Let's start with the target, the PTS sugar transporter subunit IIA from Lactobacillales, possibly just one domain of it. The binder was a nanobody, numbered straight along the chain as shown. The structures were computed, and so were the outcomes: how well any design binds here is a model's forecast, and an experiment could disagree.

Target sequence: MNLKQAFIENDSIRLGLSADTWQEAVQLAVQPLIDSGAVTSAYYDAIIASTEKYGPYYVLMPGMAMPHAEEGRGVTRNAFALVTLTKAVTFSAGKEVSFLLTLAATDPSIHTTVAIP
Starting design: DVQLVESGGGLVQPGGSLRLSCAASGRTSSTDSYGWFRQAPGKEREFVVAINWFGSTNDAVSLEGRFTISRDNAKNTVYLQINSLRPEDTAVYYCASNANELGFFYHREEEYDYWGQGTLVTVSS

Predicted starting complex, target first:
Amino acid sequence: MNLKQAFIENDSIRLGLSADTWQEAVQLAVQPLIDSGAVTSAYYDAIIASTEKYGPYYVLMPGMAMPHAEEGRGVTRNAFALVTLTKAVTFSAGKEVSFLLTLAATDPSIHTTVAIP
Amino acid sequence: DVQLVESGGGLVQPGGSLRLSCAASGRTSSTDSYGWFRQAPGKEREFVVAINWFGSTNDAVSLEGRFTISRDNAKNTVYLQINSLRPEDTAVYYCASNANELGFFYHREEEYDYWGQGTLVTVSS
Repeated sequence: MNLKQAFIENDSIRLGLSADTWQEAVQLAVQPLIDSGAVTSAYYDAIIASTEKYGPYYVLMPGMAMPHAEEGRGVTRNAFALVTLTKAVTFSAGKEVSFLLTLAATDPSIHTTVAIP
Repeated sequence: DVQLVESGGGLVQPGGSLRLSCAASGRTSSTDSYGWFRQAPGKEREFVVAINWFGSTNDAVSLEGRFTISRDNAKNTVYLQINSLRPEDTAVYYCASNANELGFFYHREEEYDYWGQGTLVTVSS
């Protein structure tokens, strides 16, 4: 299943939210997937752990992050969610983020098919 | 196909600095991502640092920020700046690239499609 199909199958866009910390931003970004049942809270924990271990590797361009974990822990089905913030949140190394596209994949290869619009 | 050739390795003293180069040729793209890996004698190859096409970088936390990647798209070249060199930095350093991929894990070797032959850095007194 590709990310386009997962997008169509989920109400996964939430715009104009607020967060004070990068952990809160990640929680907001994962929450639509938790709400839909595509992931459990374990996936959020995995993203936090991966971020602490590797830094914010998923900040791919100015202002934009694609939160995902090293493994599919807590992922029930392939899905993604889009969250925007009204104010950018600073991640480590001074990386600012206001646009978060959360990726959840049961198959690691799904991450390689995502195109940035 | 992309060909990667590392250069700039050699013998350096502890505390010194060294800049490695990785020349990319063939079917390269401005949207390629690059990484540096290293393999010390008797050890497994390990991730050092990566850069994507937007210029966002990620480095191995254990290396304490001593390794900096940069790229020069006009020259199709990627650089690794190594500062405060230590004897444990002795290794063969490899350049690697991945074409047009987003959301991949830069620290995993299997995410990279093309690899150079490596350049040896030896740190001694």

The nanobody sat on a loop-rich face of the target, using mainly CDR2 and CDR3. From CDR2, the side chains of N52, S56 and N58 formed hydrogen bonds to the target's backbone at L60, V59 and Y57. F54 rested on the target's M61, and T57 used its own backbone to bond K95. From CDR3, L102 met L60 and I116, while F105 covered Y57, H68, A69, E70 and H111. H107 touched Y54 and hydrogen-bonded E70.

## Mutant 1: L102→F

This edit was in CDR3, where L102 lay against the target's L60 and I116. For L102→F, the model expected binding to hold, so the starting design remained the best design so far. F102 kept I116 but let go of L60, and neighboring G103 lost its backbone hydrogen bond to H68. One greasy side chain had replaced another, which may be why little changed.

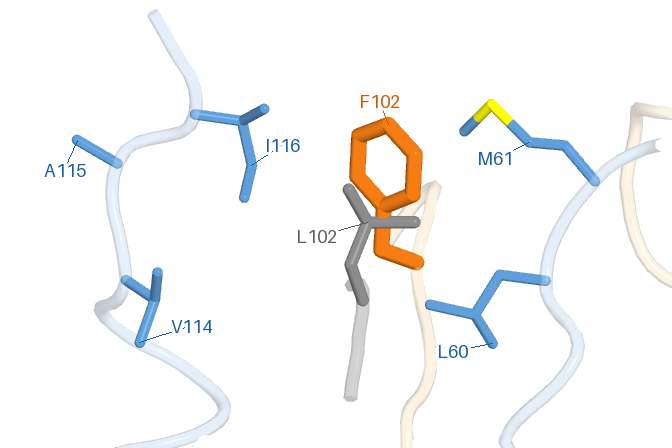
L102→F beside the target's L60, M61, V114, A115 and I116, with the old side chain in gray, the new one in orange and the target's residues in blue. The close-ups each come from a single predicted structure, whose polar contacts are dashed; a bond that most other predictions lack is treated as absent in the text.

## Mutant 2: F54→L / Y106→F / H107→N

F54, in CDR2, touched the target's M61. In CDR3, Y106 touched L60, and H107 touched Y54 and hydrogen-bonded E70. What the three edits produced, where the target is concerned, was weaker predicted binding, and the best design so far stayed put. The model gave no pose firm enough to read new contacts from. N107 is smaller than histidine and has no ring, which may have hurt, but the edits came together and none can be singled out.

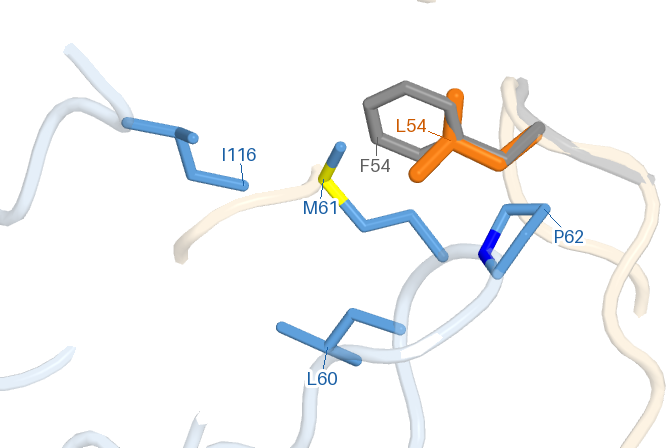
F54→L, laid onto the earlier design's pose, near the target's L60, M61, P62 and I116.

## Mutant 3: N58→Y / Y106→P

In CDR2, N58 lay on the target's Y57 and hydrogen-bonded its backbone. In CDR3, Y106 touched L60. This mutant was predicted to gain affinity for the target, and both edits were carried forward as the best design so far. Y58 still lay on Y57, but now hydrogen-bonded the backbone of V59, and P106 also met Y57. Nearby, F104 reached M66 and H68 and made a backbone hydrogen bond to H68. The contacts of S56 with V59, E101 with T112 and G103 with H68 disappeared. Tyrosine brings both an aromatic ring and a polar hydroxyl, a plausible fit for this spot, though the proline may have contributed.

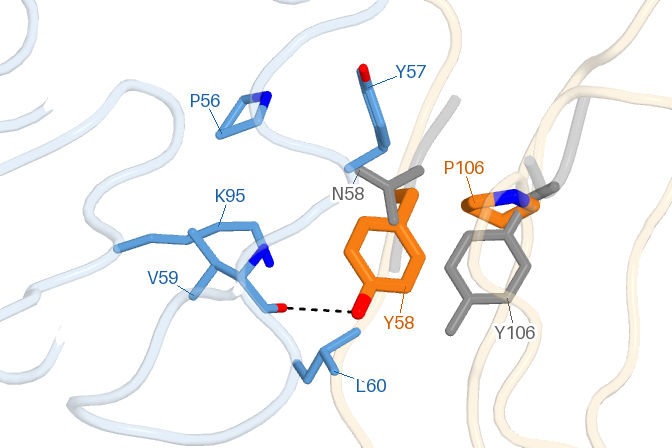
N58→Y and Y106→P near the target's P56, Y57, V59, L60 and K95.

## Mutant 4: S56→L / Y58→L / P106→H

In the best design so far, S56 hydrogen-bonded the backbone of the target's L60, Y58 did the same at V59 while lying on Y57, and P106 touched Y57. With these edits introduced, the predicted verdict for binding was severe impairment, and none was kept. No trustworthy pose came back. A leucine side chain cannot hydrogen-bond, so two of CDR2's links to the target's loop were probably lost, though P106→H may have done harm too.

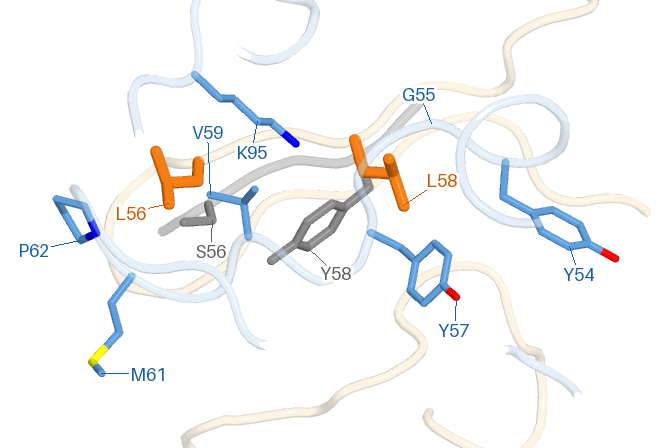
S56→L and Y58→L near the target's Y54, G55, Y57, V59, M61, P62 and K95.

## Mutant 5: N52→L / F104→Q

N52, in CDR2, hydrogen-bonded the backbone of the target's L60. F104, in CDR3, nestled among L60, M66, H68, L103 and H111, with a backbone hydrogen bond to H68. The N52→L / F104→Q mutant badly compromised predicted affinity, and the best design so far was unchanged. Again there was no reliable pose. Leucine cannot replace asparagine's hydrogen bond, and glutamine puts a polar group where an aromatic ring had been. Either could be to blame.

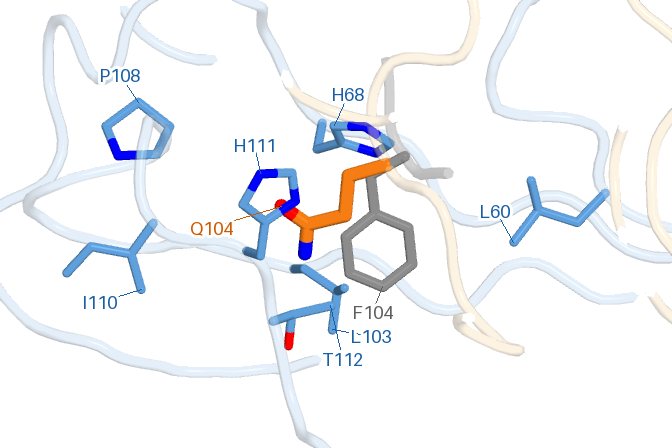
F104→Q near the target's L60, H68, L103, P108, I110, H111 and T112.

## Mutant 6: F54→V / F104→W

The same F104 was edited again, this time with F54, which rested on the target's M61. For F54→V / F104→W, the model expected binding to hold, so neither edit was adopted. V54 still touched M61. W104 kept M66, H68, L103 and H111, swapped L60 for V114, and added a side-chain hydrogen bond to the backbone of H111. Both positions stayed hydrophobic, and 104 stayed aromatic, which probably explains the tolerance.

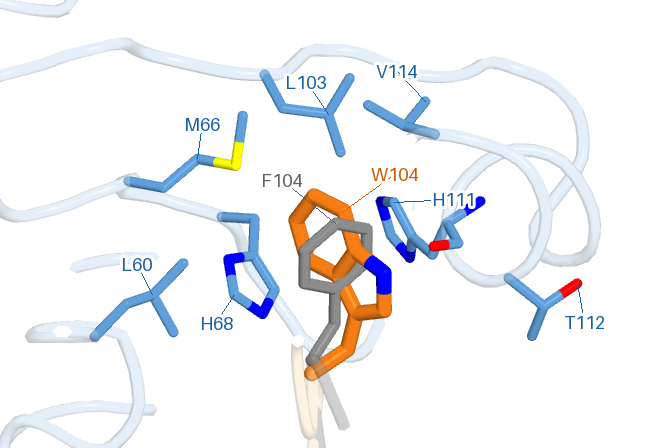
F104→W near the target's L60, M66, H68, L103, H111, T112 and V114.

## Mutant 7: F54→I / Y58→V

F54 still sat on the target's M61, and Y58 still lay on Y57 while hydrogen-bonding the backbone of V59. What F54→I / Y58→V produced, where the target is concerned, was weaker predicted binding. The best design so far stood, and the new pose was too uncertain to interpret. Valine has neither tyrosine's ring nor its hydroxyl, so Y58→V is the likelier culprit, but the pair was not separated.

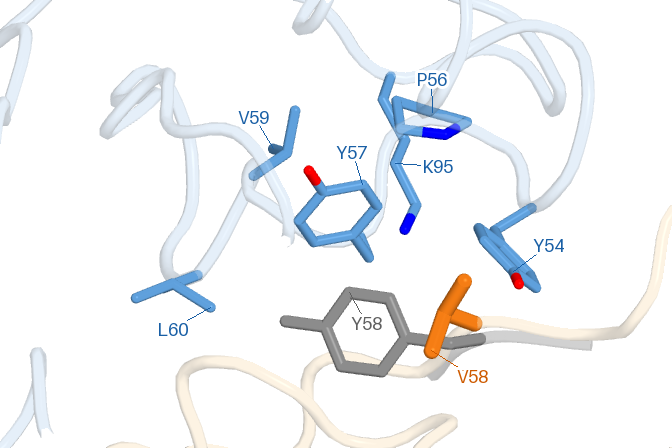
Y58→V near the target's Y54, P56, Y57, V59, L60 and K95.

## Mutant 8: L102→I / H107→V

By now L102 had no steady contact with the target, while H107 touched Y54 and Y57 and hydrogen-bonded E70. This mutant was predicted to lose affinity for the target, and it was set aside. I102 found I116, but V107 kept only Y54. F105 gained Y54 and gave up H68 and A69, and E111 picked up T112. Valine cannot hydrogen-bond E70 through its side chain, which may account for the loss.

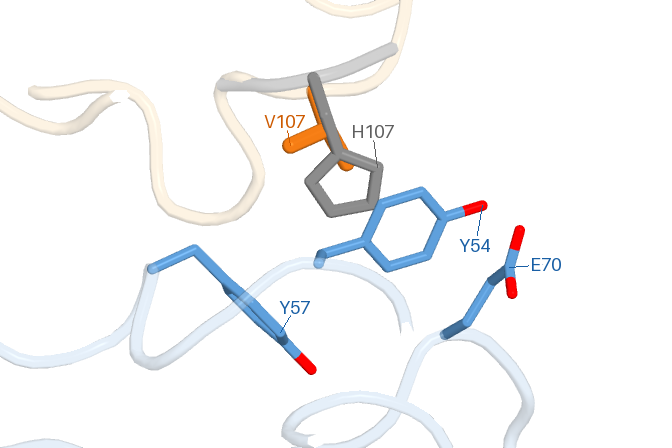
H107→V near the target's Y54, Y57 and E70.

## Mutant 9: Y58→N / N98→V / F105→Q

Y58 held the target's Y57 and the backbone of V59. N98, in CDR3, touched nothing steadily, and F105 covered Y57, H68, A69, E70 and H111. With the three edits introduced, the predicted verdict for binding was impairment, and the best design so far remained. N58 hydrogen-bonded the backbone of Y54 and touched G55 and Y57. Q105 made hydrogen bonds to Y57, V59 and K95. V98 still touched nothing, F104 lost its bond to H68, and P106 left Y57. Losing the ring at 58 may have cost more than the new hydrogen bonds returned.

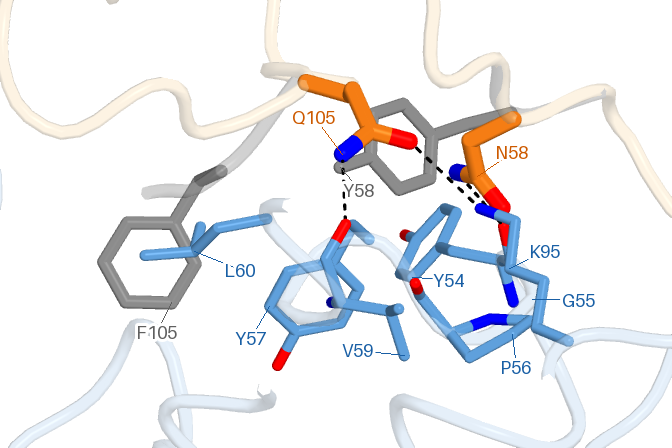
Y58→N and F105→Q, with the old binder laid onto the new pose, near the target's Y54, G55, P56, Y57, V59, L60 and K95.

## Mutant 10: N100→Y

N100, in CDR3, had no steady contact with the target. The N100→Y edit spared predicted affinity, leaving the best design so far as it was. Y100 only grazed the target's L60 and T112, and F104 let go of H111. Such light contact probably had little to offer.

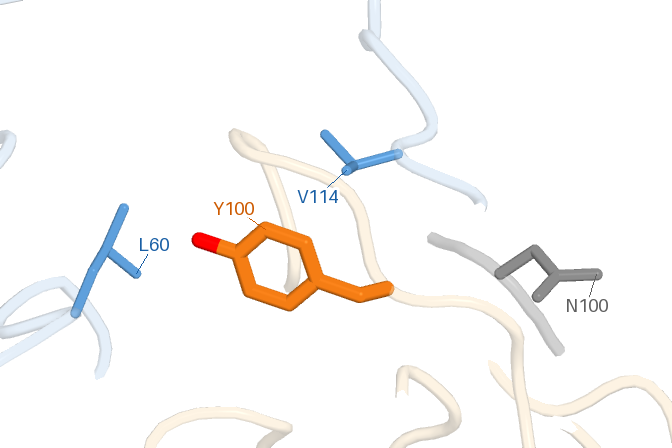
N100→Y, with the old binder laid onto the new pose, near the target's L60 and V114.

## Mutant 11: N100→Y / E101→L / F105→N

N100→Y returned with company. E101 had just skimmed the target's T112, and F105 still covered Y57, H68, A69, E70 and H111. For this mutant, the model expected binding to rise, and all three edits were carried forward. Y100 now met T112, L101 settled on A115 and I116, and N105 hydrogen-bonded H68 and touched E70. W53 reached M61, F54 reached P62 and L102 reached M66, while F104 lost its side-chain contacts. Leucine suits a greasy patch better than charged glutamate does, which may have helped. N100→Y alone had been neutral, but the other two were never separated.

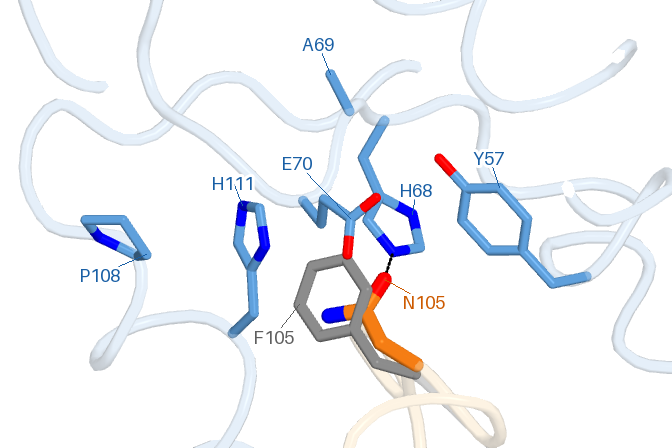
F105→N near the target's Y57, H68, A69, E70, P108 and H111.

## Mutant 12: S33→A

S33, in CDR1, made no steady contact with the target. What S33→A produced, where the target is concerned, was unaltered predicted binding, and the edit was not kept. A33 touched nothing either. Elsewhere, N105 gained Y57 and H107 gained a hydrogen bond to the backbone of Y54, while W53 lost M61, F54 lost P62 and V61 lost Y54. A small change away from the contacts would be expected to matter little.

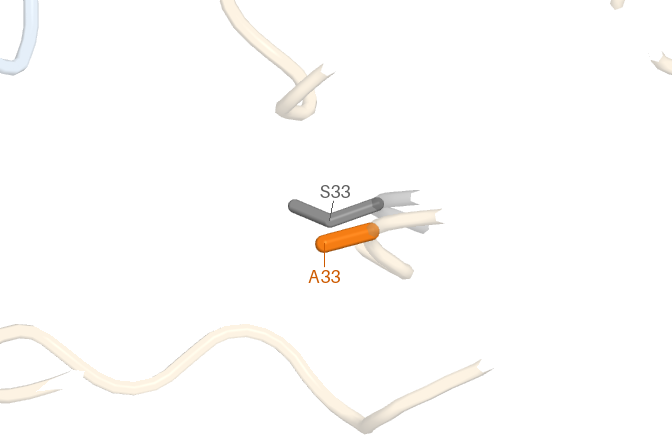
S33→A, with no target residue close enough to be drawn.

## Mutant 13: F54→D / S56→N / L101→R

F54 touched the target's M61 and P62, S56 hydrogen-bonded the backbone of L60, and L101 sat on A115 and I116. This mutant was predicted to lose a great deal of affinity for the target, and the best design so far held its place. No dependable pose emerged. Two edits put charge where greasy side chains had met greasy neighbors, a likely problem, though S56→N cannot be cleared.

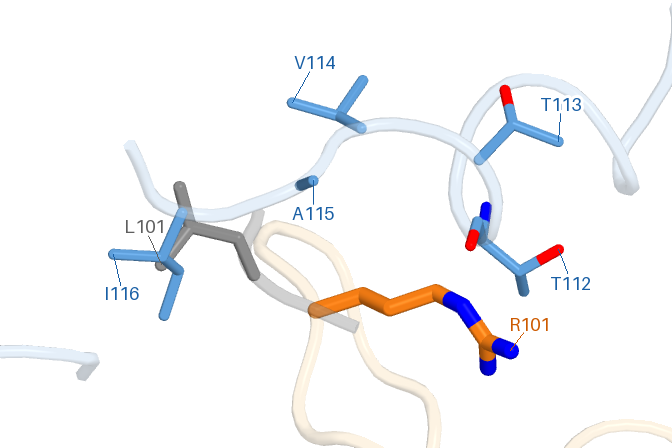
L101→R near the target's T112, T113, V114, A115 and I116.

## Mutant 14: N52→H / L101→F / G103→A

N52 hydrogen-bonded the backbone of the target's L60, L101 sat on A115 and I116, and G103 skimmed M66, H68, L103 and H111. With these edits introduced, the predicted verdict for binding was severe impairment, so none was kept. H52 touched L60 without the hydrogen bond, F101 only brushed V114, A115 and I116, and A103 met H111. F54 gained L60. W53, F54 and V61 lost M61, P62 and Y54, just as they had in the neutral S33→A mutant, so those losses explain little. The missing N52 bond is a better suspect, but not a proven one.

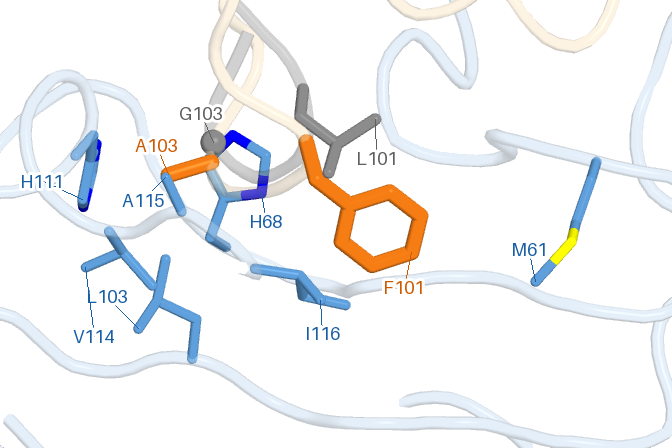
L101→F and G103→A near the target's M61, H68, L103, H111, V114, A115 and I116.

## Mutant 15: W53→R

W53, in CDR2, touched the target's M61. The W53→R edit boosted predicted affinity for the target and became part of the best design so far. Yet R53 made no steady contact, F54 lost P62, and E111 lost T112. The contacts do not explain this gain, although the edit was made alone and so earns the credit.

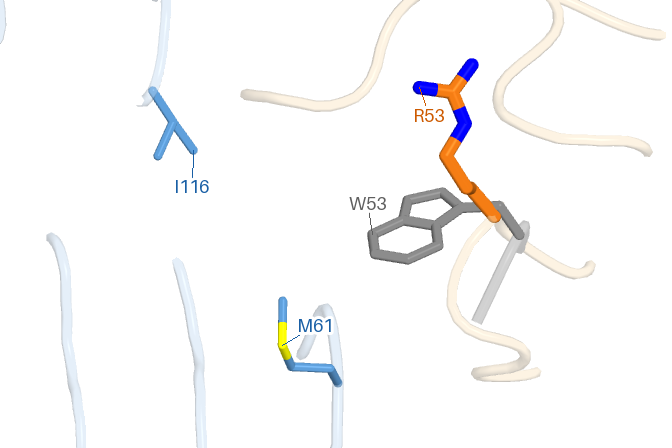
W53→R near the target's M61 and I116.

## Mutant 16: T57→D / G103→S / H107→W

T57 made a backbone hydrogen bond to the target's K95, G103 skimmed H68 and L103, and H107 touched Y54, Y57 and E70 while hydrogen-bonding E70. For this mutant, the model expected binding to fall sharply, and its edits were dropped. D57 kept the K95 bond and S103 touched nothing steadily. W107 kept all three neighbors but lost the hydrogen bond to E70, a possible reason for the drop. The whole pose also shifted: S56 switched from L60 to V59, L102 traded V114 for L60, F104 gained L60, and R108 lost E70.

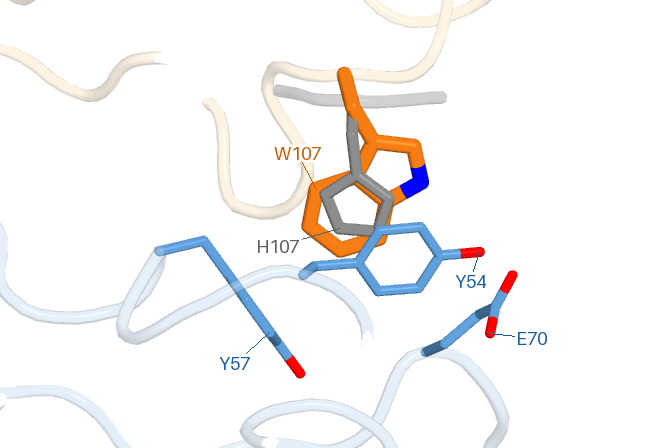
H107→W near the target's Y54, Y57 and E70.

## The overall best

The W53→R mutant finished as the overall best, predicted to bind far better than the starting design, with moderate confidence in its interface. It carried N58→Y, Y106→P, N100→Y, E101→L, F105→N and W53→R.

Final design: DVQLVESGGGLVQPGGSLRLSCAASGRTSSTDSYGWFRQAPGKEREFVVAINRFGSTYDAVSLEGRFTISRDNAKNTVYLQINSLRPEDTAVYYCASNAYLLGFNPHREEEYDYWGQGTLVTVSS

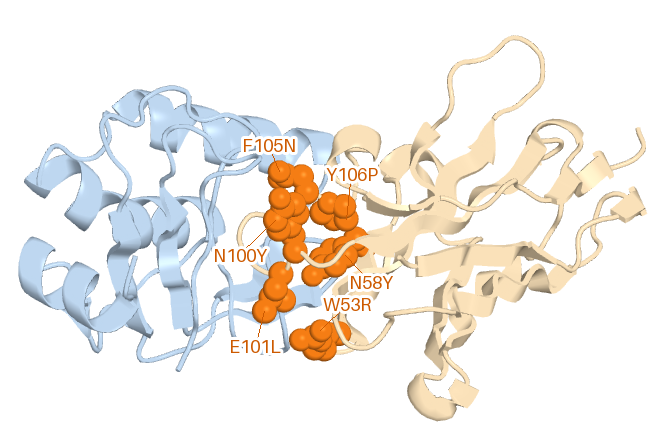
The whole final complex, with the target in pale blue, the binder in pale orange and the side chains that differ from the start as orange spheres.

## What this target wants from a binder

The predictions favored a CDR2 that hydrogen-bonds the target's loop backbone around V59 and L60. N52 and S56 did this through polar side chains, and every replacement tried there sat in a much weaker mutant, always with other edits. At 58, tyrosine was favored over asparagine, leucine and valine, again never in isolation. Position 54 seemed to want a hydrophobe facing M61: valine was tolerated, while aspartate appeared in a failing set.

In CDR3, the predictions favored a large aromatic at 104, histidine at 107 to meet Y54, Y57 and E70, and leucine at 101 against A115 and I116. Proline at 106 and asparagine at 105 came in with gains they shared with other edits. Arginine at 53 helped by itself, for reasons the contacts leave open.

What to avoid, then, is giving up side-chain hydrogen bonds to the loop, or putting charge against the greasy patches. And a longer list of contacts is no guarantee of a better prediction.